User: The target is Matrixin from Nocardioides scoriae.

Target sequence: MSVLVVVAALAGRCSDRLEPLPDRPTFYEDGSYSFLSTQTYDAGVPVTWDHCRPIEVVLNPYDAPPGAEALVRDALRDLEQVSAFRFAWGGLRSQRPAPGRRTGPVLVSFSTADETTRMTEGVAGLGGSSWSELEGTRAWFRTGEVTLSASYFALLHDRGETGLMRAVVLHELGHVLGLDHVASTEEIMNGEAGGTLQLGHGDLTGLAKLGSQPCRT

Starting minibinder sequence: KKTRRLKFRQKLRIDILPGSTPTVTVTTDPNTVTVTITFPDGTIEIIIDLDDFDDLEDGVKVETTDGIVKVTVASPEDIEIEIRVNLSLEE

In silico complex, binder last:
Amino acid sequence: MSVLVVVAALAGRCSDRLEPLPDRPTFYEDGSYSFLSTQTYDAGVPVTWDHCRPIEVVLNPYDAPPGAEALVRDALRDLEQVSAFRFAWGGLRSQRPAPGRRTGPVLVSFSTADETTRMTEGVAGLGGSSWSELEGTRAWFRTGEVTLSASYFALLHDRGETGLMRAVVLHELGHVLGLDHVASTEEIMNGEAGGTLQLGHGDLTGLAKLGSQPCRT
Amino acid sequence: KKTRRLKFRQKLRIDILPGSTPTVTVTTDPNTVTVTITFPDGTIEIIIDLDDFDDLEDGVKVETTDGIVKVTVASPEDIEIEIRVNLSLEE
Repeated sequence: MSVLVVVAALAGRCSDRLEPLPDRPTFYEDGSYSFLSTQTYDAGVPVTWDHCRPIEVVLNPYDAPPGAEALVRDALRDLEQVSAFRFAWGGLRSQRPAPGRRTGPVLVSFSTADETTRMTEGVAGLGGSSWSELEGTRAWFRTGEVTLSASYFALLHDRGETGLMRAVVLHELGHVLGLDHVASTEEIMNGEAGGTLQLGHGDLTGLAKLGSQPCRT
Repeated sequence: KKTRRLKFRQKLRIDILPGSTPTVTVTTDPNTVTVTITFPDGTIEIIIDLDDFDDLEDGVKVETTDGIVKVTVASPEDIEIEIRVNLSLEE
């Protein structure tokens, strides 16, 4: 009661209990998920990363809160525990986000005021991926982006809201992996920042489905 | 002779804090498309540098519908970037 009540009061919309993440991809019958994009030849098949090779991730730490590298790597480990996807940590880079970027590792960065993507305290962040389409062939994500609000994360850090910081990173990485928003507040992929702080059953099922596709040949 | 064109797609999801519906303004000048997303407690500015897209043919087309901005760049690769701002609160 006391610990869960304190966490709920500080984080807002936490669930009444925290459950450990499963140790492998799991399909649940309850919960909701949706896909960022689906194949032009079959709307029932999502666009995905190739789970048979690691996804390279790099961080530009400029304007990041203290501990940002550990925060991002912890979120990546959470996703590896529950999905078929694996990540290769590419370290720190000076690269900044740019819309239309076609290649390269998934870039995680924190927004600044004088960039092509900039954010204020009213924004948690953005996430997404890019891919190529050729008619009649399966498309694969080629690169992705997570841009987090530097001012919002500075605020969360100053408040000790490490659980919420991690949940926002997980949410944006969910977009990178191919998940979209859902209406349920029981899922991290809820469209408002007031959802759960842990991957819900729909989040886990969506990740399992994204990772169950055939390997790229 | 190859008739199928390779197309590049990007989807970005902007995650704002609860309580607002953003307004979206798009401006263009010869070298940029700027998507400005305004909500009560903040602003997001996303700048697409047109110099990053070689061999522009018919320029840039921008379509805006209910918080979704689709930028299409006429080039040999048919680039389409979709930026969505509105929260999906009901499916």

Reply: All the structures and binding effects that follow come from calculation, not from experiment.

User: What does K7L do? The binder's Lys7 makes a backbone hydrogen bond with the target's Glu133.

Reply: It is predicted to bind far more weakly. Leu7 keeps that bond, but the binder's Glu45 and Phe53 stop packing against the target's Arg118 and Arg102, respectively. The local contacts don't explain the loss.

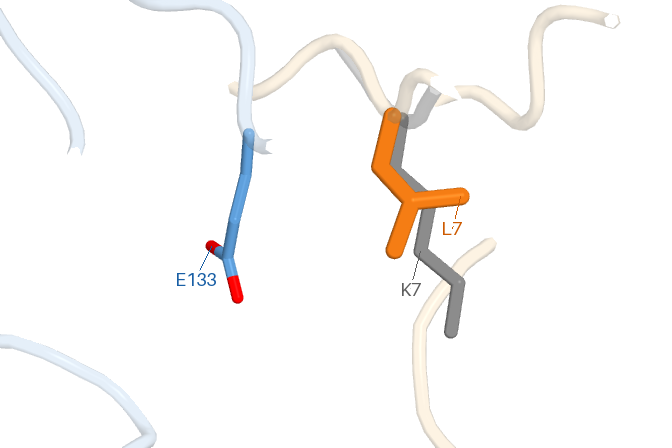
K7L beside the target's Glu133, with the old side chain gray, the new one orange and target residues blue. The close-ups each come from a single predicted structure, whose polar contacts are dashed; the description keeps to bonds found in a majority of the models.

User: And L12Q+F39L? Leu12 rests on the target's Gly128, and Phe39 on its Gly122 and Val123.

Reply: The calculation strongly disfavors the pair and finds no reliable pose. A polar residue at 12 or a smaller one at 39 may cover this nonpolar surface poorly, but their effects can't be separated.

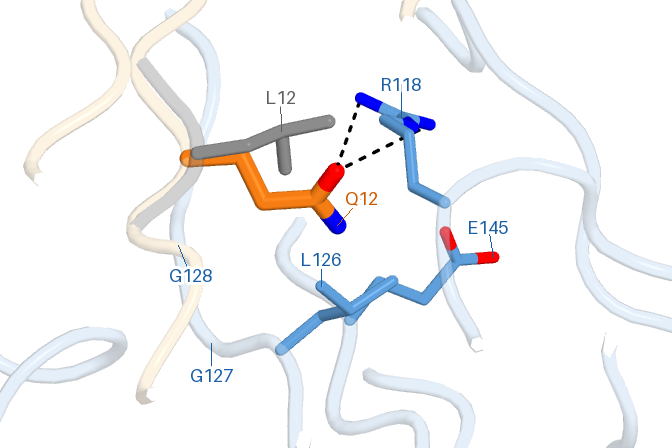
L12Q near the target's Leu126, Gly127 and Gly128.

User: What about D15I? Asp15 pairs its backbone with the target's Ala124 and Gly125, hydrogen-bonds to His171, His175 and His181, and sits near the like-charged Glu172.

Reply: Predicted binding is much worse, with no trustworthy placement. Those histidines form the family's characteristic zinc-binding motif. Isoleucine cannot hydrogen-bond to them, which probably outweighs any relief from repulsion.

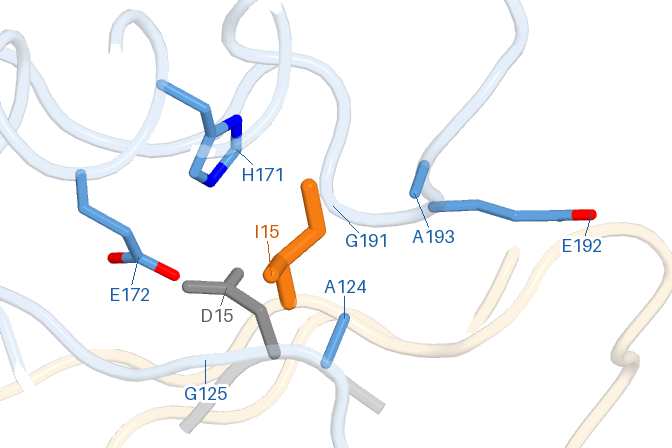
D15I near the target's Gly125, His171 and Glu172.

User: How does F53L fare? Phe53 lies against the target's Gly100 and Arg102.

Reply: It is predicted to diminish binding sharply, and the docking becomes uncertain. A broad aromatic face may suit glycine and arginine better than branched leucine does.

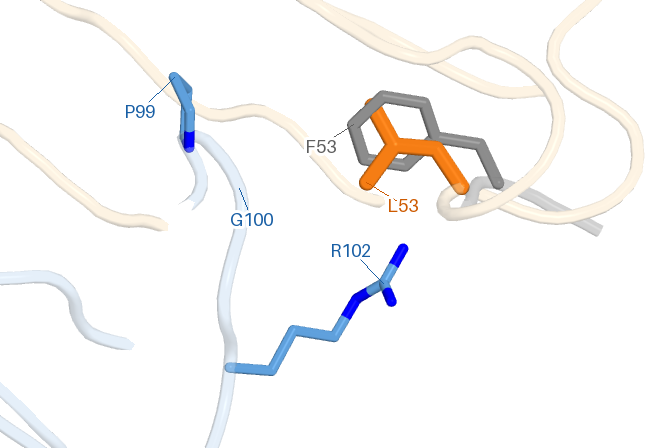
F53L overlaid on the baseline pose, by the target's Pro99, Gly100 and Arg102.

User: What happens with I46P? Ile46 touches the target's Pro99.

Reply: This candidate is predicted to bind far worse, with no dependable pose. Proline lacks a backbone NH and likely distorts the strand, whose Glu45 and Ile47 pair with the target's Arg118 and Thr116.

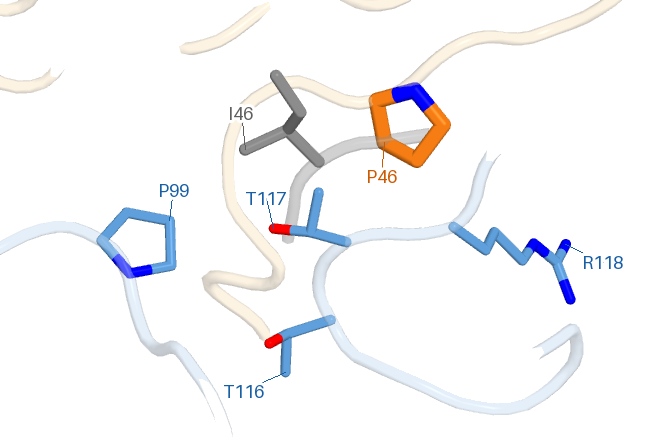
I46P overlaid on the baseline pose, by the target's Pro99, Thr116 and Arg118.

User: And D15L+F39Y? Asp15 meets the target's three histidines, and Phe39 its Gly122 and Val123.

Reply: Together they are heavily disfavored by the calculation, which cannot settle on a complex. Losing the aspartate's hydrogen bonds could suffice, as with D15I, so tyrosine's own effect is unknown.

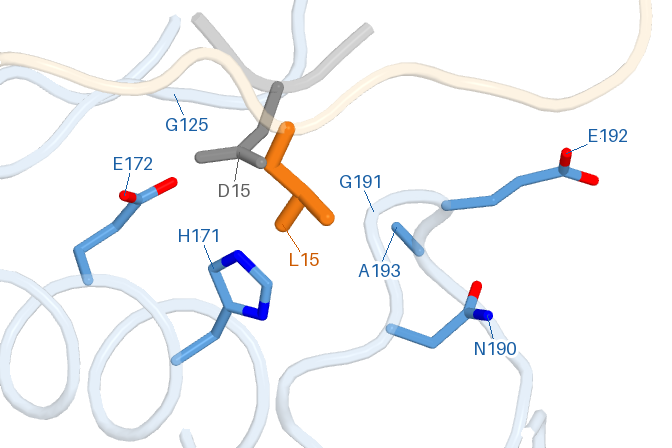
D15L near the target's Gly125, His171 and Glu172.

User: What about Q10E+I79V? Gln10 contacts the target's Ser130 and hydrogen-bonds to its Gly100 backbone, while Ile79 only grazes its Arg102.

Reply: This pair is predicted to bind more tightly and becomes the baseline. Glu10 keeps both contacts, though it puts a negative charge near the target's Glu145, and Val79 still just brushes Arg102. These contacts don't account for the gain, and neither mutation can be credited alone.

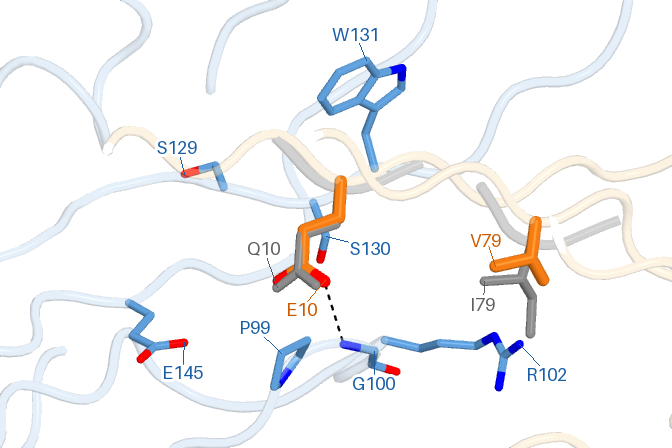
Q10E and I79V with the target's Gly100, Arg102, Ser130 and Glu145.

User: How does R9K do on that baseline? Arg9 pairs with and lies along the target's Trp131, and forms a salt bridge with its Glu133.

Reply: Much weaker binding is predicted, and the pose is unresolved. Lysine keeps the charge, so arginine's reach and flat guanidinium group probably matter for engaging both residues.

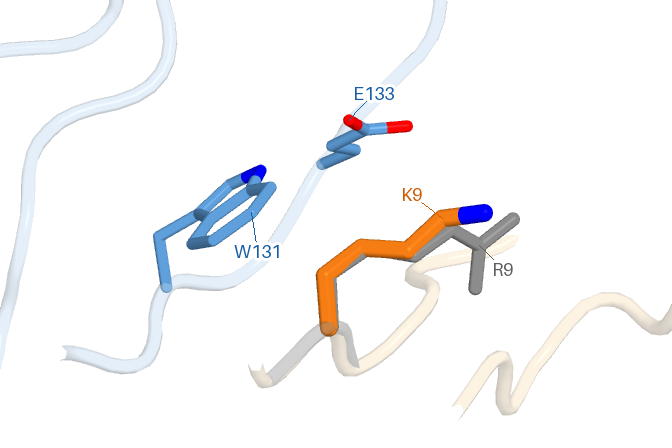
R9K beside the target's Trp131 and Glu133.

User: And L6E? Leu6 sits against the target's Ser132.

Reply: It is predicted to diminish binding greatly. Yet Glu6 hydrogen-bonds to Ser132, touches Leu134 and forms a salt bridge with Arg142, while the binder's Ile16 gains contact with the target's Val123. The contacts don't explain this, though stripping water from a carboxylate may cost more than they return.

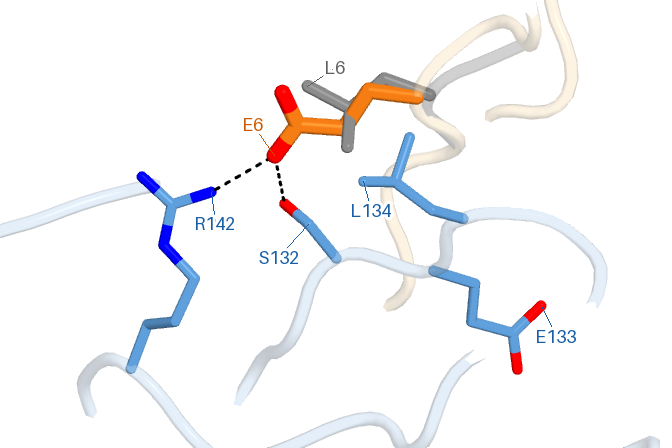
L6E among the target's Ser132, Leu134 and Arg142.

User: What does F53L do on the present baseline, where Phe53 still meets the target's Gly100 and Arg102?

Reply: Again it is predicted to bind far worse, with no credible pose. The same result in both backgrounds supports a role for the phenyl ring.

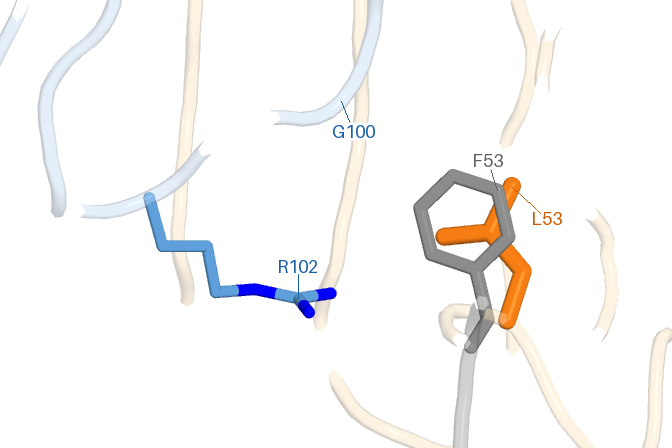
F53L overlaid on the baseline pose, by the target's Gly100 and Arg102.

User: What about E77K? Glu77 contacts the target's Arg102 and forms a salt bridge with it.

Reply: The calculation strongly disfavors it and cannot place the binder reliably. Reversing the charge likely turns attraction to Arg102 into repulsion.

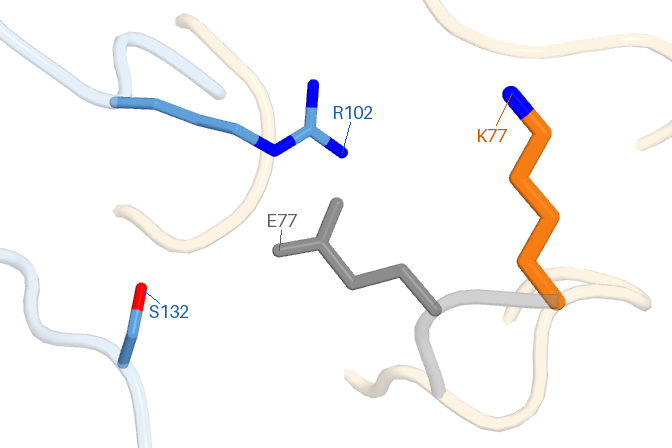
E77K overlaid on the baseline pose, by the target's Arg102 and Ser132.

User: And R5I+F53H? Arg5 skims the target's Glu133 and Leu134, and Phe53 covers its Gly100 and Arg102.

Reply: The pair is predicted to bind much more weakly, leaving the pose in doubt. Histidine's smaller, more polar ring may replace phenylalanine poorly, consistent with F53L, but R5I could also contribute.

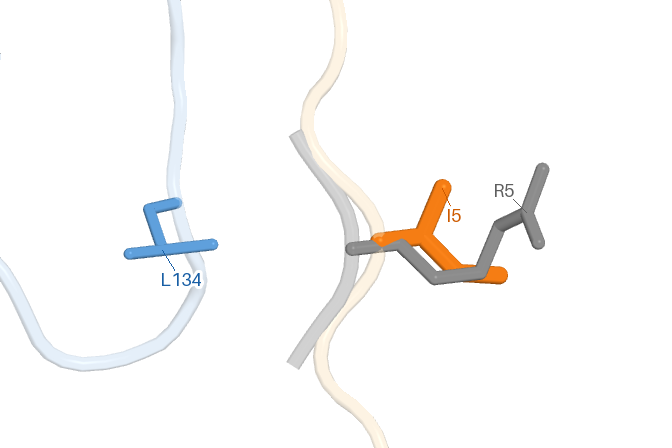
R5I near the target's Leu134.

User: How does I44S fare? Ile44 packs against the target's Met119 and Val123.

Reply: It is predicted to boost binding greatly and becomes the baseline. Ser44 keeps the Met119 contact and hydrogen-bonds to both the backbone and side chain of the target's Thr120. It leaves Val123, which the binder's Ile14 now touches. A small hydroxyl side chain seems to satisfy polar groups that isoleucine cannot.

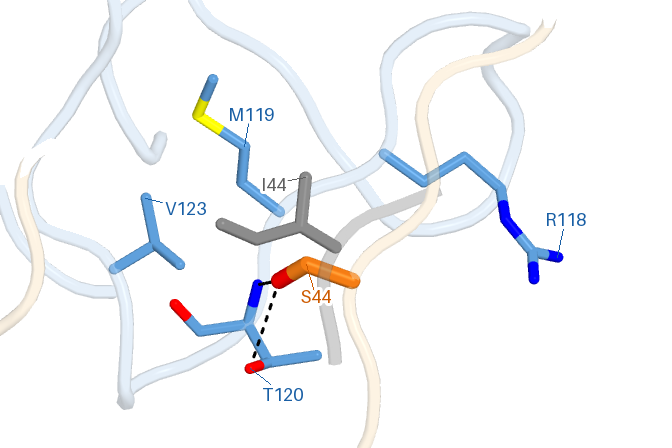
I44S among the target's Met119, Thr120 and Val123.

User: What about R4Y+D15N? Arg4 touches the target's Leu134 and hydrogen-bonds to its Glu135 backbone, while Asp15 engages the histidines.

Reply: Far worse binding is predicted, without a convincing pose. Asparagine has aspartate's shape but no charge, so all three replacements at 15 fit a need for the carboxylate. R4Y could share the blame here, however.

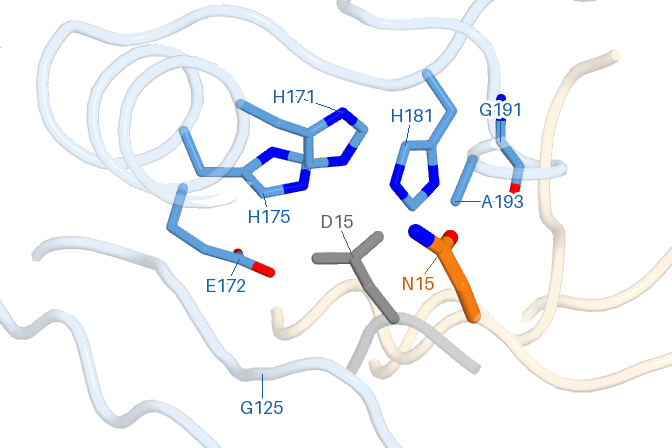
D15N overlaid on the baseline pose, by the target's His171, Glu172, His175 and His181.

User: And P18Y? Pro18 rests on the target's Ala193.

Reply: It is strongly disfavored by the calculation, and no clear binding mode emerges. Proline may hold this loop in shape, or tyrosine may be too bulky.

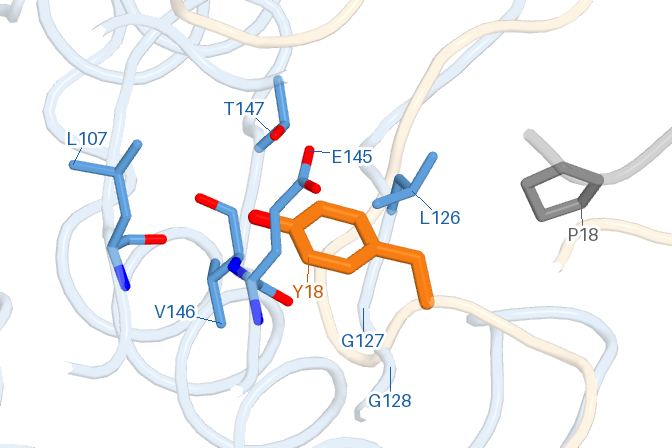
P18Y with the target's Leu126, Gly128, Glu145 and Thr147.

User: Which design comes out best?

Reply: The one carrying Q10E+I79V+I44S. It is predicted to bind far more tightly than the starting design, and its interface is modelled with confidence.

Final sequence: KKTRRLKFREKLRIDILPGSTPTVTVTTDPNTVTVTITFPDGTSEIIIDLDDFDDLEDGVKVETTDGIVKVTVASPEDVEIEIRVNLSLEE

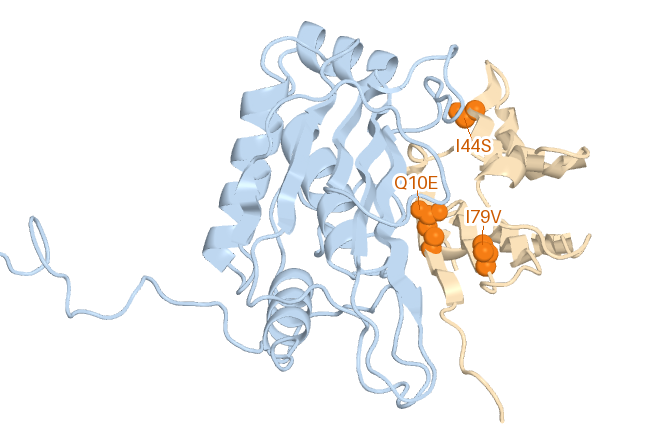
The final complex, with the target pale blue, the binder pale orange and the side chains that differ from the start as orange spheres.

User: What does this target want from a binder?

Reply: The predictions favor two strands pairing with the target's backbone: binder residues 7 to 15 along target residues 124 to 133, and binder residues 45 and 47 against Arg118 and Thr116.

Among binder side chains, they favor aspartate at 15 for the target's histidines, arginine at 9 for its Trp131 and Glu133, and phenylalanine at 53 and an acid at 77 for its Arg102. Small, polar serine at 44 suits the target's Thr120 and gives the largest predicted gain, while Glu10 and Val79 are supported only as a pair. The binder's Lys7, Leu6 and Pro18 are best kept, as are, less certainly, Leu12 and Phe39.

The predictions argue against proline at 46, a positive charge at 77 and removing the carboxylate at 15. Even a conservative swap like R9K, or one that adds a salt bridge like L6E, can sharply weaken predicted binding.